The target was an SH2 domain-containing protein from Meloidogyne, possibly a single domain of it. Its site combined nonpolar side chains on strands and a helix with flanking arginines, and was engaged mainly by helix 4 of an 81-residue minibinder.

Target sequence: MERAEAELLLGAMPLGSHLLRRRPDRSLALSLKANEGVLHIKLEYRCDRWVLGEGPRFNSVVEMLKAYRRVELPVRGAEQIRLTILFRPGICREEVCYCSKF

Starting binder: SRAMELKEKLIEAVDNGDAEKFAEYVEEAKKDPFLLNAVRDLLMGYLLKKYPEAIVMIIYAELEFEDNPEESFEIVKKIKQ

Folding the sequences together gives this model.
Amino acid sequence: MERAEAELLLGAMPLGSHLLRRRPDRSLALSLKANEGVLHIKLEYRCDRWVLGEGPRFNSVVEMLKAYRRVELPVRGAEQIRLTILFRPGICREEVCYCSKF
Amino acid sequence: SRAMELKEKLIEAVDNGDAEKFAEYVEEAKKDPFLLNAVRDLLMGYLLKKYPEAIVMIIYAELEFEDNPEESFEIVKKIKQ
């Protein structure tokens, strides 16, 4: 899924709506509906740990996403936002899209 | 180990298209939190090693594993296709 498509999908959704996508360089990004629009935040992977913005390190992306459902994001432009609705951009072969809530 | 046995059974259930068996094995693992964590980690580790390009789908499958095993099953099935 490209950046522009994520912006279209999330733009109509509530604050905290988000999805995971791969960037063209194969790194992971979290796209997030915030107050000023959709933010695109790279997930940093270093020393077997995942980091979002200026936050702590996590052993997995799943633990990271679960944590940010409970606490506000350590990201400029989203300081008062928690993750809410996880949008599933579709499963490859069938172009099926899911929306799920944590 | 029991965790390895359940991981292999989960893979077999996916290969056979057997969503009901997949969910049964998840429910068996949920009886012990340490077993559940081990089985989930073994399965997702296996998928990541074999299908590294599917990392986003693997993360979604992990998120759904405990509470929505039918959805996790469908995702894992698509990863292997």

All structures and binding outcomes were computed, and none was measured. Each round altered the running best, initially the starting binder. Substitutions always refer to binder residues.

## Round 1

Gln81Asp changed the terminal residue, which rested against target Arg93. Compared with the running best, the variant showed essentially no change in predicted affinity and was not kept. Asp81 found no lasting partner, suggesting that this contact mattered little.

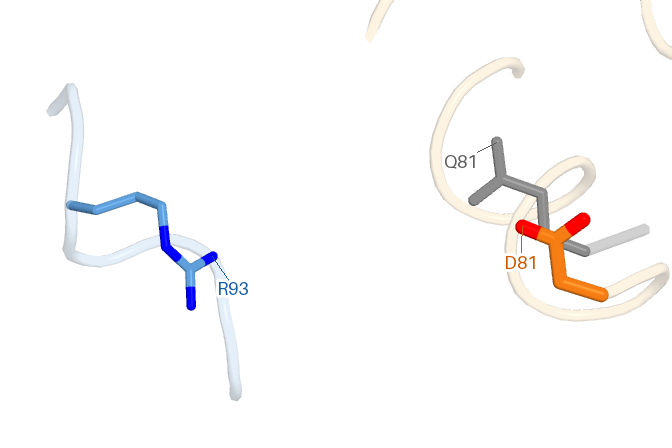
Gln81Asp near target Arg93, with the old side chain gray, the new one orange and target residues blue. Here and below, any dashes link polar atoms that lie close in one sampled model; the description keeps to bonds found in a majority of the models.

## Round 2

Pro52Leu replaced a loop residue grazing target Arg22. Tyr60Gln removed a helix 4 ring that lay against target Leu20, Leu86, Arg88 and Pro89 and hydrogen-bonded to the target backbone. The pair greatly decreased predicted affinity. No reliable complex emerged, possibly through loss of the ring's broad contact, although the substitutions were not separated.

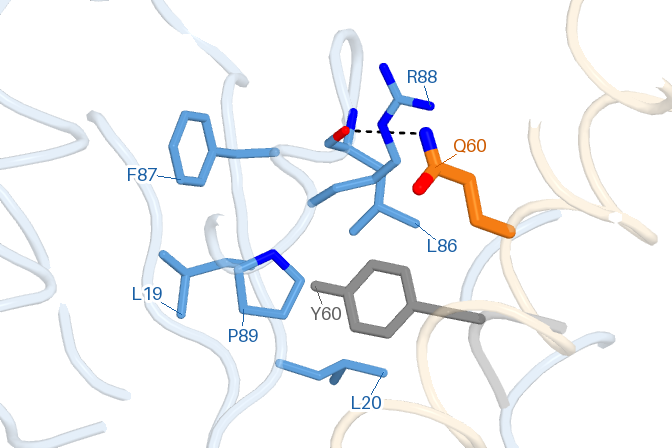
Tyr60Gln with target Leu20, Leu86, Phe87, Arg88 and Pro89.

## Round 3

Leu63Met altered a helix 4 residue touching target Val62. Predicted affinity was raised, and the variant became the running best. Met63 also reached target Leu65 and Leu86, so its longer, flexible chain probably filled this nonpolar patch better. The gain came despite the loss of binder Glu53's salt bridges and one Tyr60 hydrogen bond.

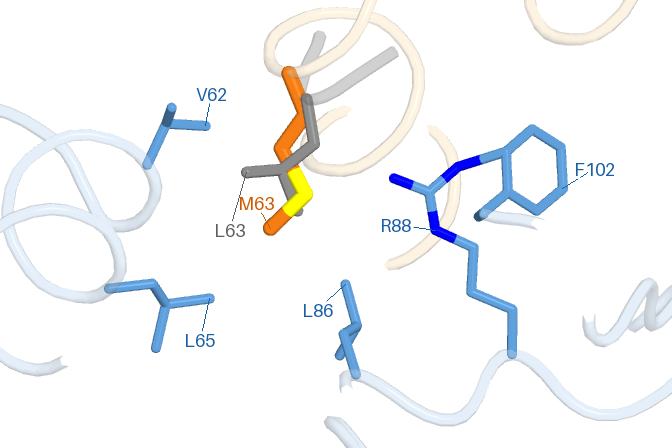
Leu63Met with target Val62, Leu65 and Leu86.

## Round 4

Met63Leu reversed that substitution at target Val62, Leu65 and Leu86, while Lys80Met changed a helix 5 residue with no persistent target contact. The variant showed a loss of predicted affinity and was dropped. Leu63 touched only target Val62 and Lys66, and Met80 stayed unengaged. The polar bonds lost in round 3 returned but apparently could not compensate for reduced packing.

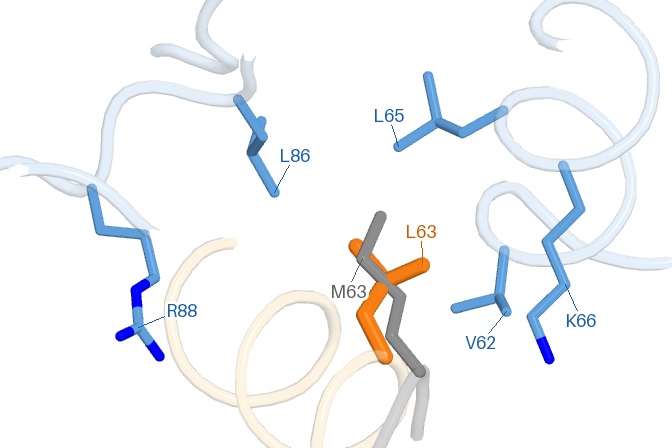
Met63Leu with target Val62, Leu65, Lys66 and Leu86.

## Round 5

Val56Ile and Ile59Thr altered helix 4 residues that shared target Leu20 and also touched target Arg21 and Val61, respectively. Together they increased predicted affinity and were carried forward. Ile56 additionally reached target Leu28, Thr59 kept both partners, and the backbone of binder Pro52 gained a hydrogen bond to target Arg22. Isoleucine's extra carbon may have improved the fit, but neither substitution was tested alone.

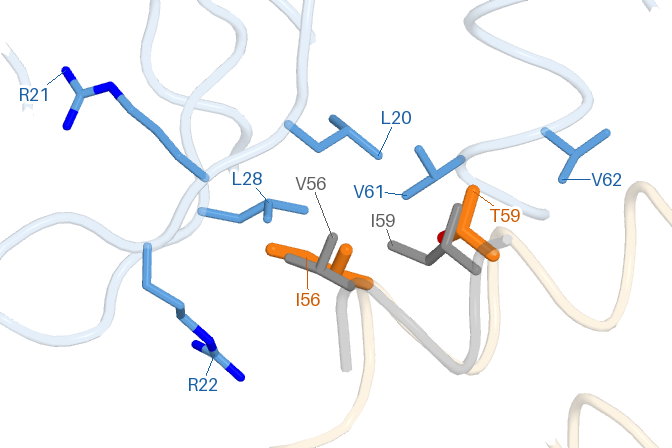
Val56Ile and Ile59Thr with target Leu20, Arg21, Leu28 and Val61.

## Round 6

Ile55Arg changed a helix 4 residue nestled against target Leu28, Trp50 and Val61. Predicted affinity was sharply lowered, and the binder could not be placed with confidence. A long, charged side chain probably did not suit this hydrophobic patch.

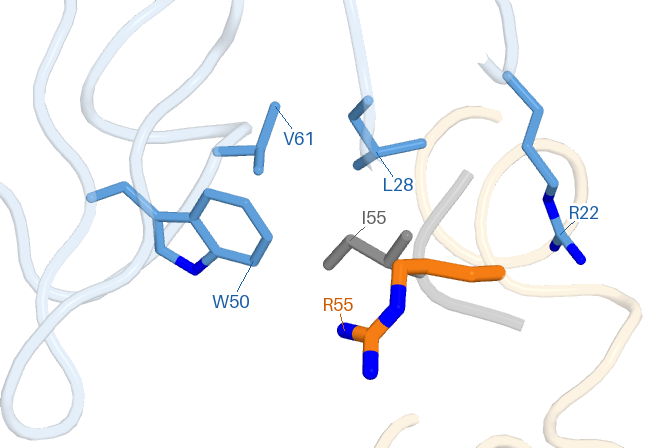
Ile55Arg with target Leu28, Trp50 and Val61.

## Round 7

Glu53Tyr replaced a loop residue whose backbone hydrogen-bonded to target Arg22, and Ile56Leu reshaped the side chain against target Leu20, Arg21 and Leu28. The variant showed a large loss of predicted affinity, with no dependable binding geometry. Either removing an acid near the target's arginines or moving the branch point at position 56 could have been responsible.

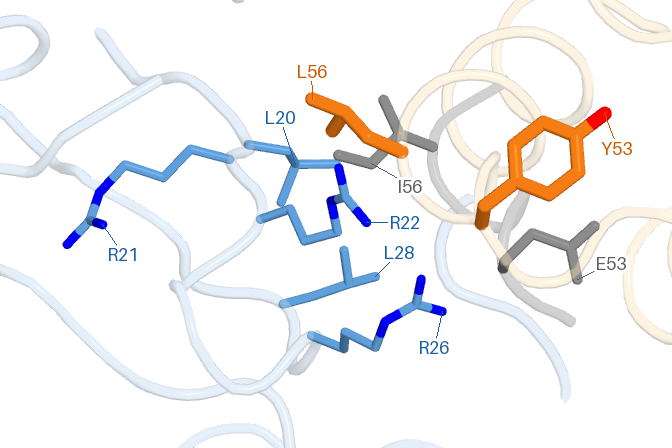
Ile56Leu and Glu53Tyr with target Leu20, Arg21, Arg22, Arg26 and Leu28.

## Round 8

Glu62Asp shortened a helix 4 residue that hydrogen-bonded to target Ser60 and touched target Val62, near the like-charged target Glu63. Glu71Ile replaced a helix 5 residue brushing target Arg88. The pair strongly decreased predicted affinity and left the placement uncertain. Aspartate may have been too short to reach the serine, though its effect was not isolated.

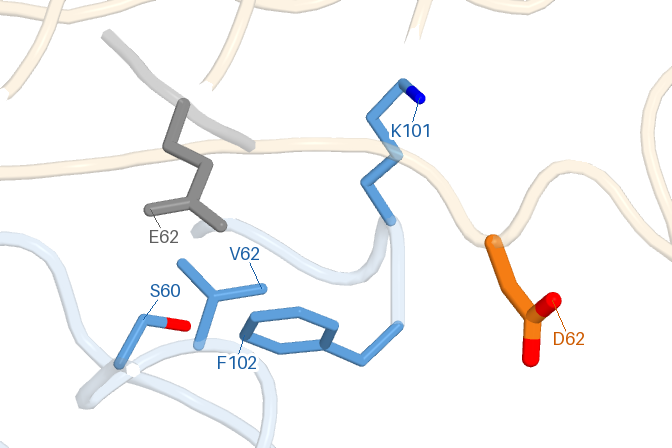
Glu62Asp, laid onto the earlier design's pose, with target Ser60 and Val62.

## Round 9

Glu64Leu removed the helix 4 acid that formed a salt bridge with target Arg88. Predicted affinity was lowered substantially. Leu64 still touched the arginine, but the binder shifted, losing hydrogen bonds to target Arg22 and Ser60. The charge pair probably helped hold the helix in position.

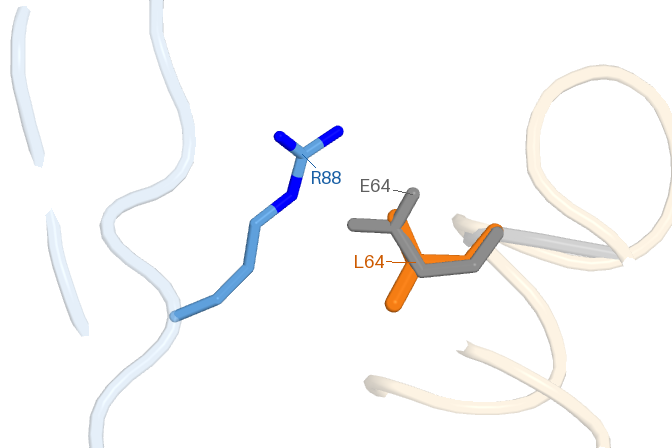
Glu64Leu with target Arg88, the old binder laid onto the new pose.

## Round 10

Glu64Asp shortened the same salt-bridging residue, and Glu71Lys reversed a charge at the fringe of target Arg88. The variant showed a gain in predicted affinity and became the running best. Asp64 retained the salt bridge, while Lys71 only skimmed target Cys92. These contacts did not explain the gain or assign it to either substitution.

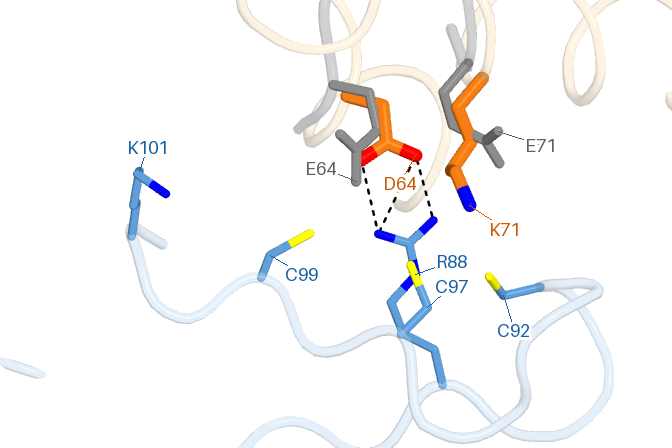
Glu64Asp and Glu71Lys with target Arg88 and Cys92.

## Round 11

Ile56Thr placed a hydroxyl at the position touching target Leu20, Arg21 and Leu28. Tyr60Trp enlarged the ring, which by then lay against target Arg88 and Ile91. The pair markedly decreased predicted affinity, and no credible complex formed. Added polarity at position 56, excess bulk at 60, or both may have disrupted packing.

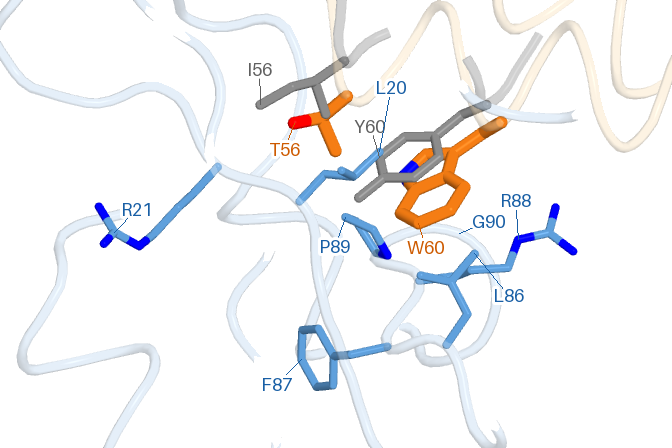
Tyr60Trp and Ile56Thr with target Leu20, Arg21, Leu86 and Arg88.

## Round 12

Leu48His changed a helix 3 residue resting on target Tyr45, and Ile56Phe set a ring at the position facing target Leu20, Arg21 and Leu28. Predicted affinity was greatly lowered. Both new residues kept those partners, but binder Thr59 lost target Leu20, perhaps because the phenylalanine crowded it away.

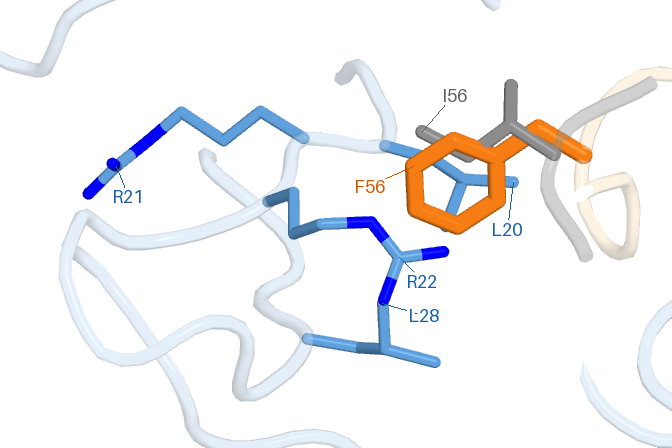
Ile56Phe with target Leu20, Arg21, Arg22 and Leu28.

## Round 13

Met63Leu replaced the methionine, then in contact with target Val62, Leu86 and Phe102, and Lys71Val replaced the lysine skimming target Cys92. The variant showed a steep loss of predicted affinity. The binder shifted, Leu63 retained only target Val62, and Val71 had no stable contact. This again suggested that methionine's reach mattered, although Val71 may have contributed.

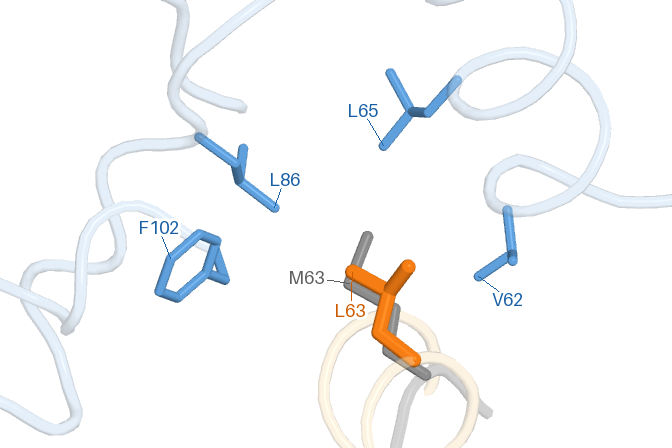
Met63Leu with target Val62, Leu86 and Phe102.

## Round 14

Leu48Lys put a charge at the contact with target Tyr45, while Tyr60Leu removed the ring against target Arg88 and Ile91. The pair decreased predicted affinity by a wide margin. Lys48 left the tyrosine and grazed target Ser60, Leu60 met target Leu86 and Arg88, and the displaced binder lost hydrogen bonds to target Arg22 and Ser60. Either original side chain may have helped seat it.

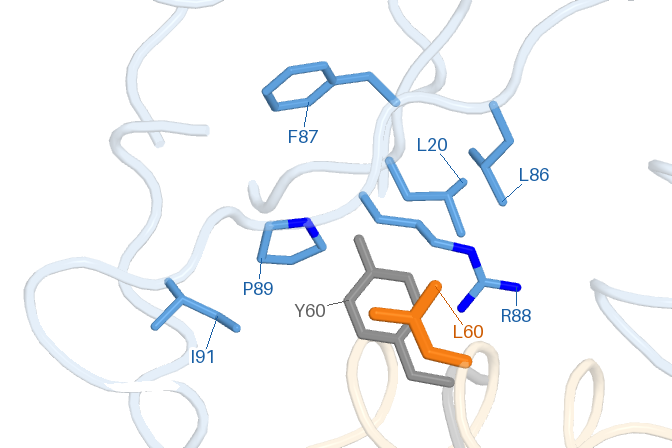
Tyr60Leu with target Leu86, Arg88 and Ile91.

## Round 15

Leu48Trp enlarged the residue on target Tyr45. Glu53Leu removed an acid that had regained its salt bridges to target Arg22 and Arg26. Predicted affinity was lowered severely, leaving no trustworthy placement. Lost charge pairing and added bulk were both plausible causes.

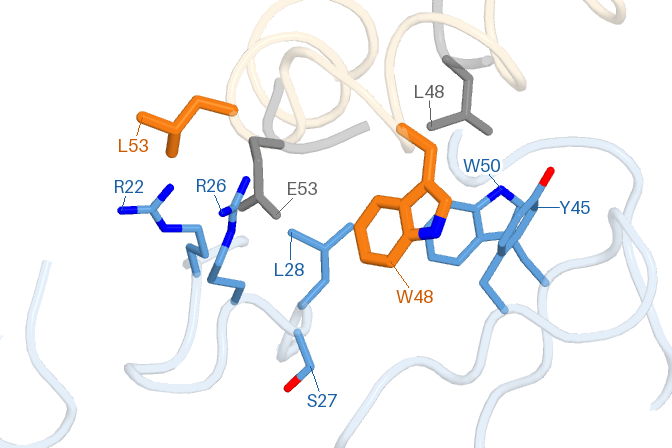
Leu48Trp and Glu53Leu with target Arg22, Arg26, Tyr45 and Trp50.

## Round 16

Ile56Phe was tested alone at the contact with target Leu20, Arg21 and Leu28. The variant showed a loss of predicted affinity. Phe56 added target Arg22, but binder Thr59 again lost target Leu20, consistent with crowding. The loss was smaller than in round 12, implying that Leu48His had carried a further cost there.

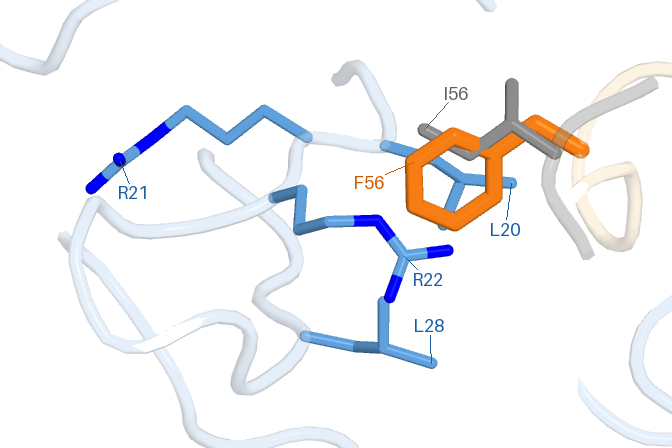
Ile56Phe with target Leu20, Arg21, Arg22 and Leu28.

## Round 17

Glu53Gln neutralized the partner of target Arg22 and Arg26, and Glu62Lys reversed the charge beside target Ser60, Val62 and Glu63. The pair sharply decreased predicted affinity, and the complex could not be modelled reliably. Any relief of repulsion from target Glu63 was apparently outweighed, perhaps by lost salt bridges or the lost serine hydrogen bond.

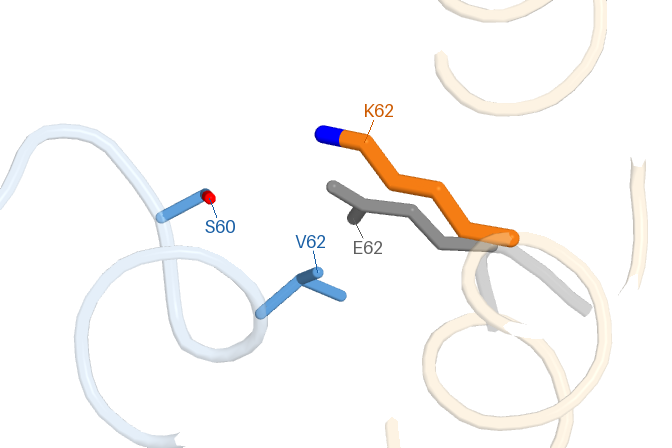
Glu62Lys with target Ser60 and Val62.

## Round 18

Ile56His introduced a polar ring at the position packed against target Leu20, Arg21 and Leu28. Predicted affinity was greatly lowered. His56 made only glancing contact with target Leu20, Arg22 and Leu28, and new contacts by binder Tyr60 and Met63 did not compensate. A flat, polar side chain probably fitted poorly between the leucines.

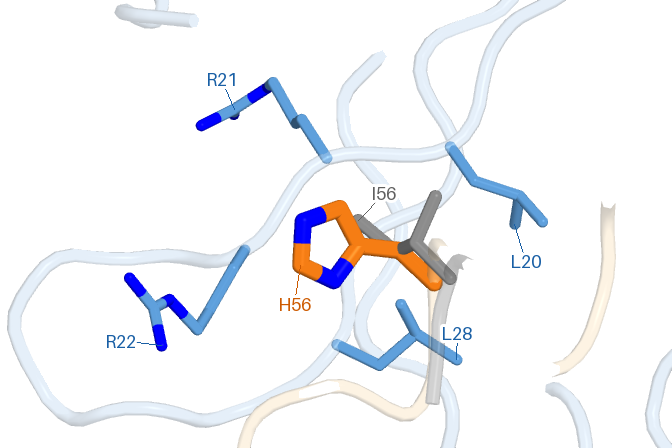
Ile56His with target Leu20, Arg21, Arg22 and Leu28.

## Final design and target preferences

The round 10 design was the best overall, carrying Val56Ile, Ile59Thr, Leu63Met, Glu64Asp and Glu71Lys. Its interface was modelled with confidence, and its predicted affinity was far above that of the starting binder.

Final binder: SRAMELKEKLIEAVDNGDAEKFAEYVEEAKKDPFLLNAVRDLLMGYLLKKYPEAIIMITYAEMDFEDNPEKSFEIVKKIKQ

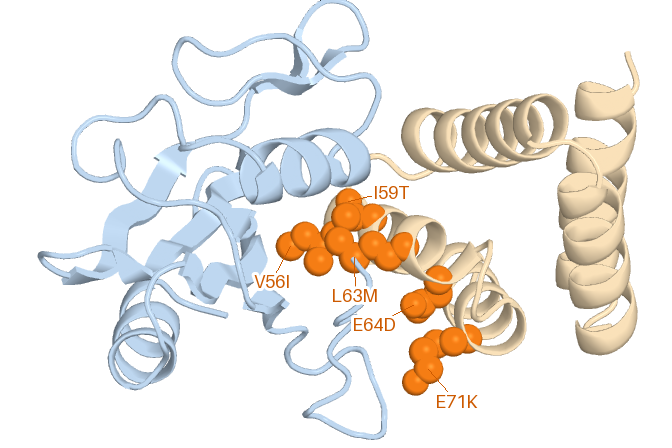
The final complex, with the target pale blue, the binder pale orange and side chains differing from the start as orange spheres.

The predictions favored a closely fitted, largely nonpolar helix 4 face. Position 55 suited isoleucine against target Leu28, Trp50 and Val61. Position 56 suited a compact, branched hydrophobe against target Leu20 and Leu28, position 59 accommodated threonine, and position 63 preferred methionine's reach toward target Leu86. Around this core, an acid at 64 paired with target Arg88. Retaining Leu48 on target Tyr45, Glu53 near target Arg22 and Arg26, Tyr60 against target Arg88 and Ile91, and Glu62 at target Ser60 was also favored, though only on evidence from paired substitutions. The predictions most clearly disfavored arginine at 55, phenylalanine or histidine at 56, and replacing the acid at 64 with leucine.